Substitutions in a minibinder against a bacterial toxin

Target, a bacterial toxin or one domain of it: MAKVIFRQEAINDLNDIWTYTYEKWSEKQADTYYATIKITCSGIGENPTIGKEYHGINRKLLGLTSGKHIIFYQQISNERIEIVRILHERMDLENQITY

Starting minibinder: MARLKVSVSREVDERGEGYYRVRIEDEDGQVYEIAVRDPARGSLRVARHLYPLGARDGDFEFDESNLDPEEVELLDRIERNLREIVRAVRRARQ

Co-folded model of the target and the binder:
């Protein structure tokens, strides 16, 4: 099981997601969605190869969907995973074609 | 009892400039590291990240070993800012 470490930008992404969900829905729904993302990150730590490759930016960058967001990460070592960004699914699709 | 572990250390970057590293580890072992160069602004930013992680329920502890007075002051600012966020959220529910 690899230790999951969040890059500062990914921490900001998480906070933004929580805040948006809180403002649109409720604190309870924001907490539930936030927890779902964290559980998905734990799954990455258990199986770092689970995500799919995001061609063209970085050969080591992987992405795994959680709800409406894609968790972008890279394996730093056999024991360490770094969460790089957590971005909305629609934004990512628009950029991947142009790469 | 505490689900979040929060620690602070004074660090020096590659250019020789000092900063604080705030390390948060949750109950699942996930790690969040935040660089704080301005204690006033950085303490608020840390508190904003702690709130959704569950710190609002009091489920966190500070590692108090070997802290100098400036590190203690940073932790005090973080705790005060967290309390202000809790109060603000509770007021918005009314």
């Amino acid at each position: 099981m690899a230790k999951v470490i969040f890059r500062q930008e990914a921490i900001n992404d998480l906070n933004d997601i929580w805040t948006y969900t809180y403002e649109k829905w409720s604190e309870k729904q924001a907490d539930t969605y936030y927890a779902t993302i964290k559980i998905t990150c734990s799954g990455i730590g258990e199986n770092p190869t689970i995500g799919k490759e995001y061609h063209g930016i970085n050969r080591k960058l992987l992405g795994l969907t959680s709800g409406k967001h894609i968790i972008f990460y890279q394996q730093i070592s056999n024991e360490r995973i770094e969460i790089v960004r957590i971005l909305h699914e629609r934004m990512d699709l628009e950029n991947q074609i142009t790469y | 009892m505490a689900r979040l572990k929060v620690s602070v250390s004074r660090e020096v970057d590659e250019r020789g400039e000092g900063y604080y590293r705030v390390r948060i580890e949750d109950e699942d072992g996930q790690v969040y590291e935040i660089a704080v160069r301005d204690p006033a602004r950085g303490s608020l930013r840390v508190a904003r990240h702690l709130y959704p992680l569950g710190a609002r329920d009091g489920d966190f502890e500070f590692d108090e070993s070997n802290l100098d007075p400036e590190e203690v002051e940073l932790l005090d600012r973080i705790e005060r800012n967290l309390r202000e966020i809790v109060r603000a959220v509770r007021r918005a529910r009314q």

All structures and binding effects described here were computed, and none represents an experimental measurement.

Step 1. The binder variant Y51N/L53R/A92M had much lower predicted affinity than the starting design, which remained the incumbent. In binder helix 1, Y51 had touched target W18 and hydrogen-bonded to target E27, while L53 had rested against target Y34 and K38. Binder A92 was peripheral. The variant could not be placed reliably; lost aromatic packing and an arginine near target K38 were both plausible causes.

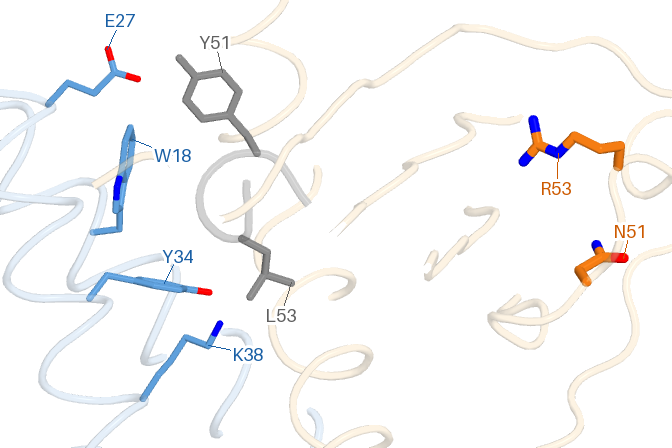
Binder Y51N and L53R (old side chains gray, new orange) are overlaid on the earlier pose beside target W18, E27, Y34 and K38 (blue). Only one of the repeated predictions is pictured each time, with dashes for its possible hydrogen bonds; the description keeps to bonds found in a majority of the models.

Step 2. The predicted effect of H49W/P52I/R56N was much weaker binding. Binder H49 had contacted target I11, N12 and N15, binder P52 had lain against target W18 and Y34, and binder loop residue R56 had formed salt bridges with target E27 and D31. No dependable complex emerged, and the three effects could not be separated.

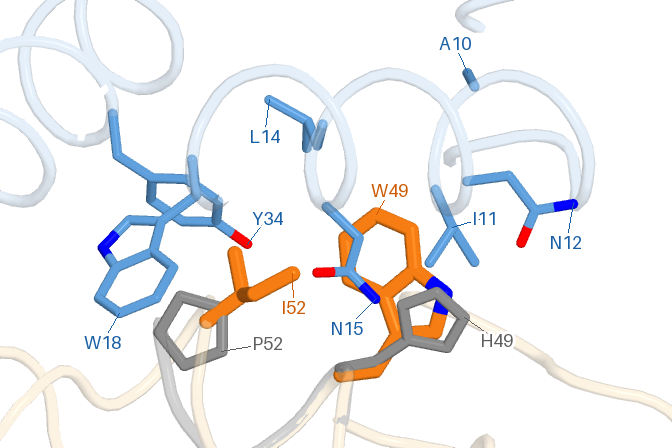
H49W and P52I are overlaid on the earlier pose near target I11, N15, W18 and Y34.

Step 3. With L53Y, modelled binding became far worse. This substitution alone left the binding mode uncertain, suggesting that the space leucine occupied beside target Y34 and K38 did not suit a bulkier aromatic ring.

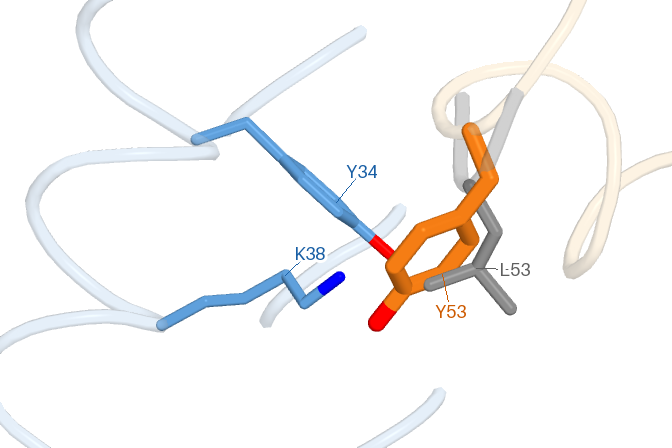
L53Y is overlaid on the earlier pose beside target Y34 and K38.

Step 4. Q30M was expected to strengthen binding, and the variant became the incumbent. In binder strand 3, glutamine had touched target F6 and hydrogen-bonded to target S42 and the K38 backbone. Methionine exchanged those bonds for packing against target V4, F6, K38, C41 and S42. This pocket between strand and helix apparently favored a flexible, nonpolar occupant.

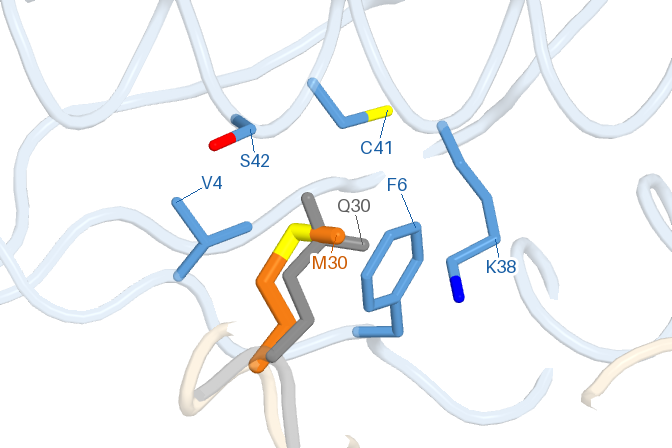
Q30M is shown with target V4, F6, K38, C41 and S42.

Step 5. Variant V31K/R45K/R56M had far lower predicted affinity than the new incumbent. Binder V31 had paired with the backbone of target V4 and F6 and packed against target K3 and I5, whereas binder R45 made little contact. No trustworthy pose resulted. Lysine may have repelled target K3, and R56M removed the charge needed for the loop's salt bridges.

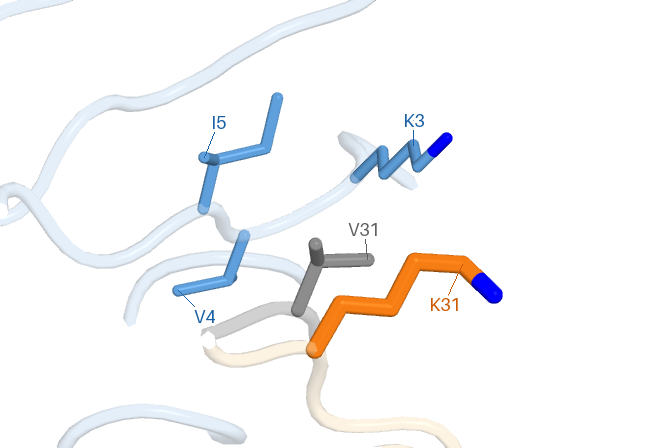
V31K is shown with target K3, V4 and I5.

Step 6. The computed effect of E33D/R48F/Y51A was a large loss of binding. Binder D33 gained a backbone hydrogen bond with target F6, and binder position 48 still only grazed target N15. However, binder A51 no longer engaged target W18 or E27, and the binder lost contacts from L53 to target K38 and from R56 to target E27. Removing the tyrosine may have loosened this region, although it was not tested alone.

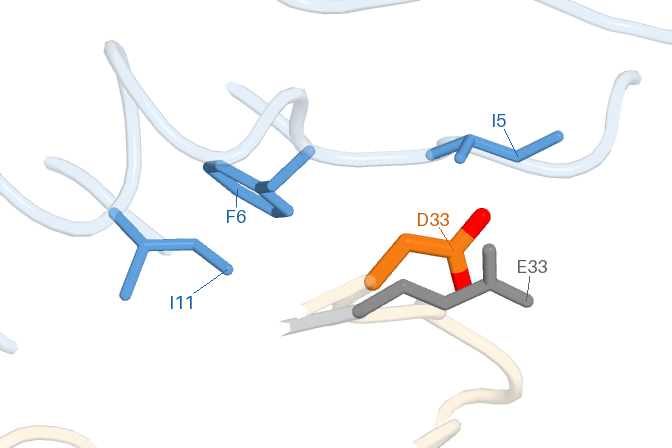
E33D is shown with target I5, F6 and I11.

Step 7. For P52K, predicted binding fell sharply. The lysine kept contact with target W18 and reached target N15, but gave up target Y34. Neighboring binder L53 also left target K38, and the hydrogen bond from binder H49 moved from target N12 to N15. Disturbed packing along helix 1 probably outweighed a new salt bridge between binder D28 and target K38.

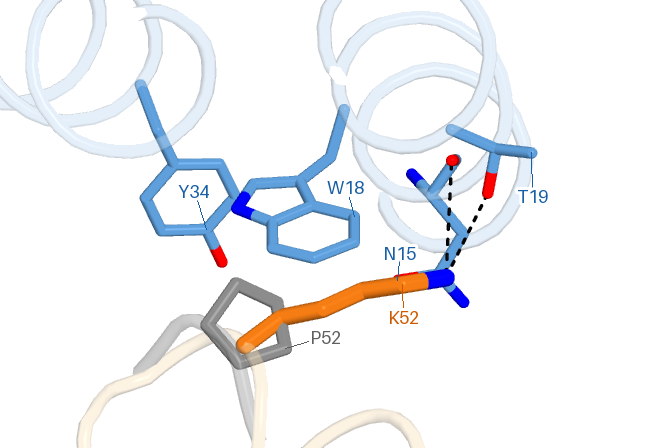
P52K is shown with target N15, W18, T19 and Y34.

Step 8. V89D was expected to weaken binding greatly. In binder helix 2, valine had leaned on target Y22. Aspartate instead sat near target E27, so a nonpolar contact was presumably traded for repulsion between two carboxylates.

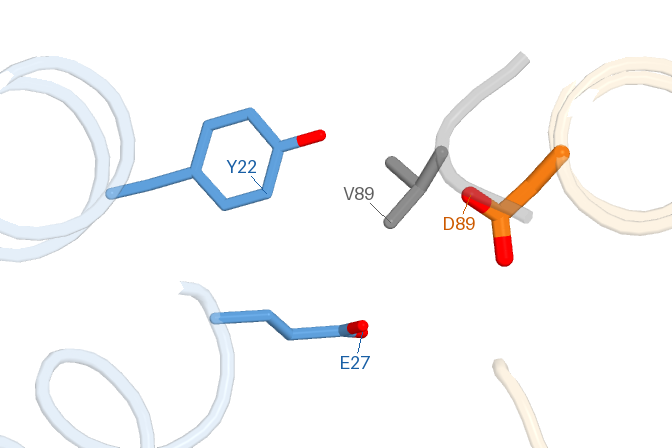
V89D is shown with target Y22 and E27.

Step 9. Variant G29W had much lower computed affinity than the incumbent. The glycine backbone in binder strand 3 had hydrogen-bonded to target K3. Tryptophan merely brushed target K3 and V4, and the salt bridge from binder E25 to target K3 disappeared. The large ring may have disturbed the local fit without supplying useful packing.

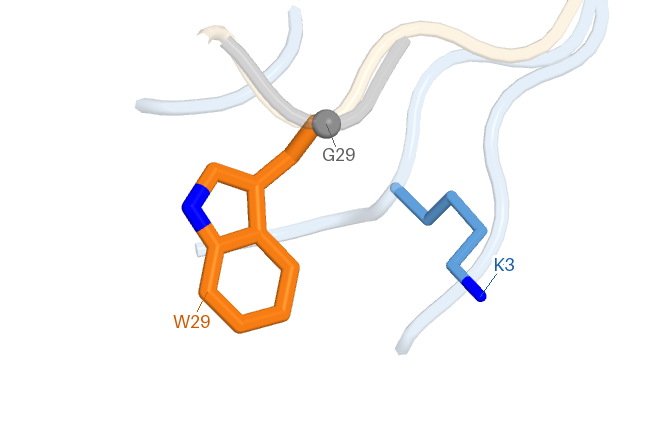
G29W is shown with target K3.

Step 10. The predicted consequence of M30L was much weaker binding. The variant had no well-defined placement, although leucine is also hydrophobic. Its shorter, branched side chain may have been unable to follow methionine into the pocket lined by target V4, F6 and C41, implying that shape mattered as well as polarity.

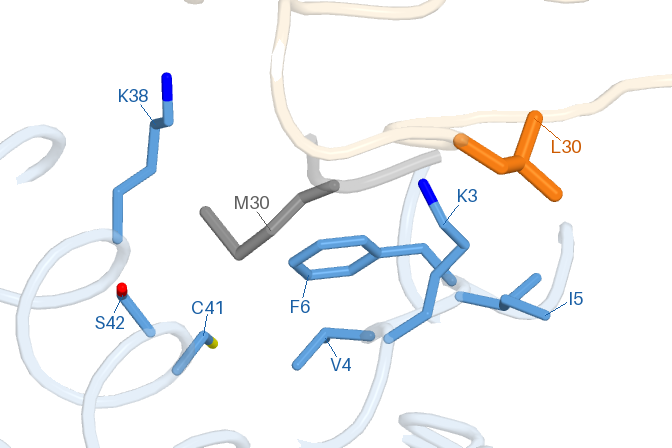
M30L is overlaid on the earlier pose near target V4, F6, K38, C41 and S42.

Step 11. With V31F/I34L/R48Q, modelled binding worsened substantially. Binder F31 preserved the backbone pairing but lost target I5, and binder E25 and G29 lost their bonds to target K3. Binder position 34 still touched target I11, and position 48 remained marginal. The changes pointed to a poorly fitting phenylalanine, without isolating it.

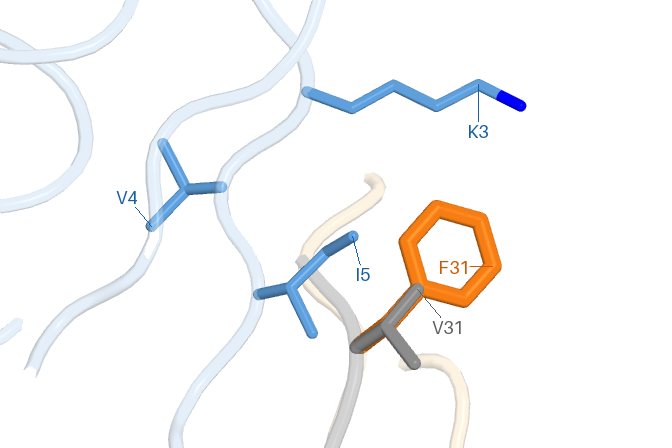
V31F is shown with target K3, V4 and I5.

Step 12. V89F was expected to strengthen binding, and it joined M30 in the incumbent. Whereas valine had reached only target Y22, phenylalanine lay against both W18 and Y22 of the target. Broader aromatic packing plausibly outweighed the loosened contact between binder I34 and target I11.

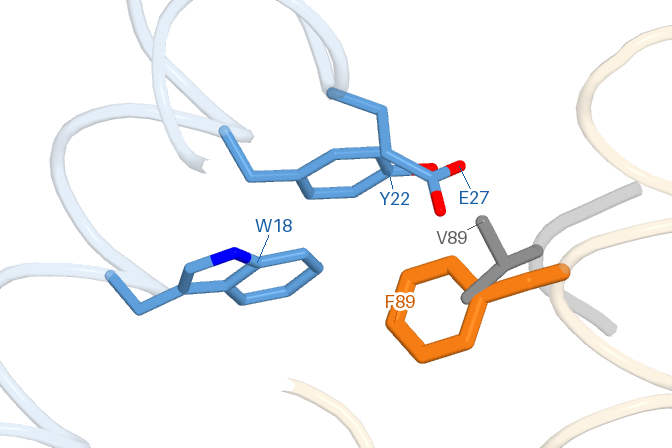
V89F is shown with target W18, Y22 and E27.

Step 13. Variant M30N/P52K/F89V had far lower predicted affinity than this incumbent. No credible complex was obtained. The variant removed both retained hydrophobic side chains and repeated the unfavorable lysine of step 7, so each substitution could have contributed.

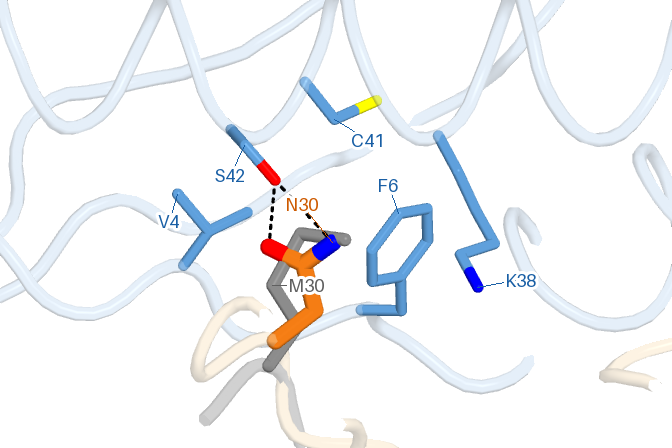
M30N is shown with target V4, F6, K38, C41 and S42.

Step 14. The modelled effect of M30N/G42D/F89V was much weaker binding. Binder N30 touched target F6 and hydrogen-bonded to target S42, but lacked methionine's wider packing. Binder V89 lost target W18 and only skimmed target Y22, while binder position 42 had no persistent contact before or after. Reduced packing at both hydrophobic sites was the likeliest explanation.

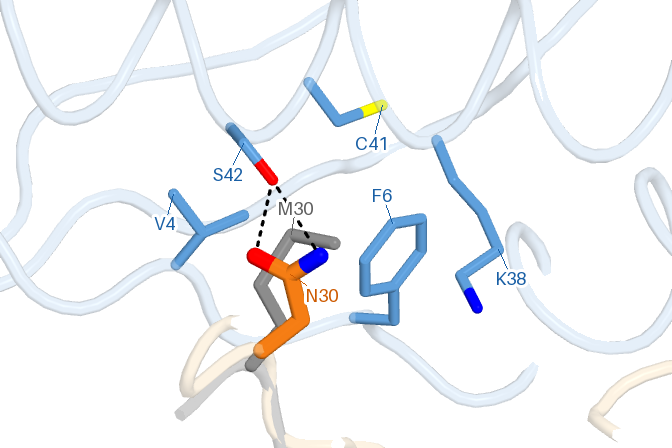
M30N appears beside target V4, F6, K38, C41 and S42.

Step 15. For H49T, predicted binding stayed about where it was, and the incumbent was kept. Threonine preserved the contact with target I11, but replaced histidine's hydrogen bond to target N12 and packing against target N15 with a hydrogen bond to the latter. The exchange appeared roughly even.

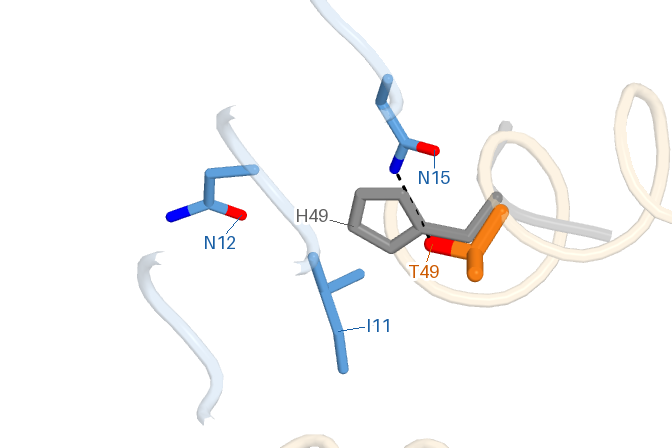
H49T is shown with target I11, N12 and N15.

Step 16. E33Y was expected to weaken binding severely. In binder strand 3, glutamate had made only glancing contact with target F6, Q8 and I11. The variant could not be positioned with confidence, and these sparse contacts did not explain the loss.

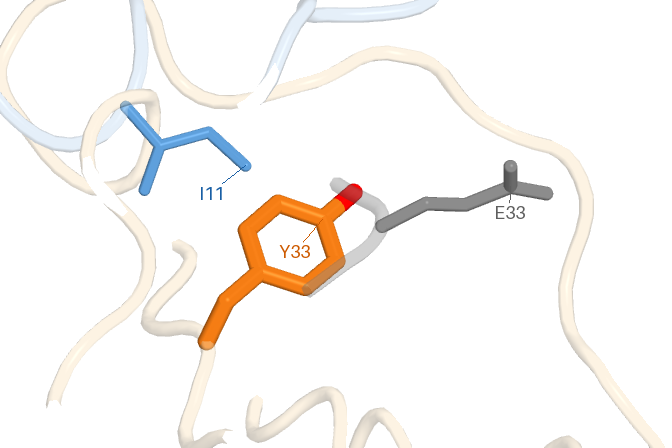
E33Y is overlaid on the earlier pose beside target I11.

Step 17. Variant I34L/H49T/P52Q had higher predicted affinity and became the incumbent. Binder Q52 hydrogen-bonded to the side chain and backbone of target N15 and, unlike lysine, retained both target W18 and Y34. Binder T49 behaved as in step 15, and binder L34 settled against target Q8 and I11. Binder E33 gained contact with target I5 and backbone pairing with target F6, although binder Y51 lost its packing against target E27. Since H49T alone was neutral, the gain probably required at least one of the other substitutions.

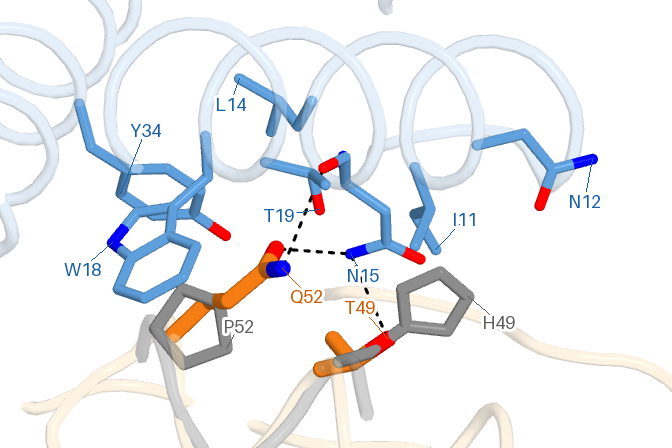
P52Q and H49T are shown with target I11, N12, N15, W18 and Y34.

Step 18. The predicted effect of D26E/E33K/T49R was much weaker binding. Binder D26 had formed a salt bridge with target K38, binder E33 had paired with the target strand, and binder T49 had fitted beside target I11 and N15. The bound arrangement was unresolved, leaving the longer acid, the charge reversal and the bulky arginine all possible causes.

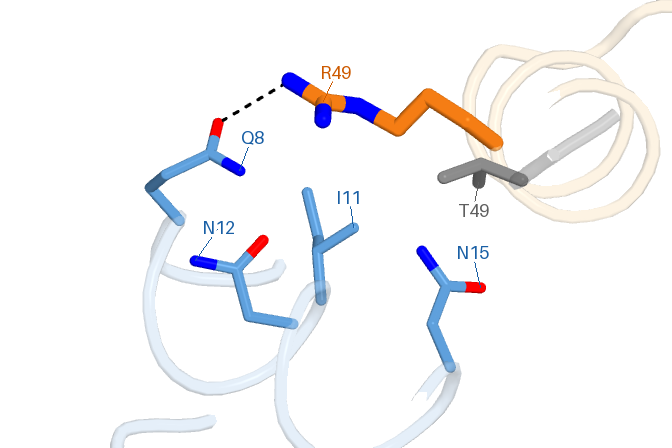
T49R is shown with target Q8, I11, N12 and N15.

The best design was that of step 17, which carried Q30M, I34L, H49T, P52Q and V89F. It had a confidently modelled interface and was predicted to bind far better than the starting design.

Final sequence: MARLKVSVSREVDERGEGYYRVRIEDEDGMVYELAVRDPARGSLRVARTLYQLGARDGDFEFDESNLDPEEVELLDRIERNLREIVRAFRRARQ

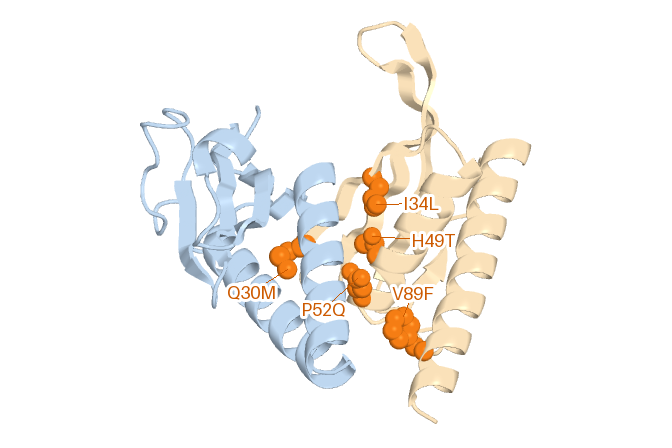
The final complex is shown with the target pale blue, the binder pale orange and side chains that differ from the start as orange spheres.

The predictions favored a binder strand paired with target V4 and F6, carrying glycine at 29, flexible methionine at 30 and compact valine at 31, with binder Y32 and L34 covering target I11. In binder helix 1, they favored threonine or histidine at 49, tyrosine at 51, leucine at 53, and a residue at 52 that touched both target W18 and Y34, as glutamine did while also bonding to target N15. Phenylalanine at binder position 89 suited target W18 and Y22. Complementary charges completed the interface, with binder E25 and D26 facing target K3 and K38, and binder R56 and R93 facing target E27. Single substitutions argued against large rings at binder positions 29, 33 and 53, leucine at 30, lysine at 52 and aspartate at 89.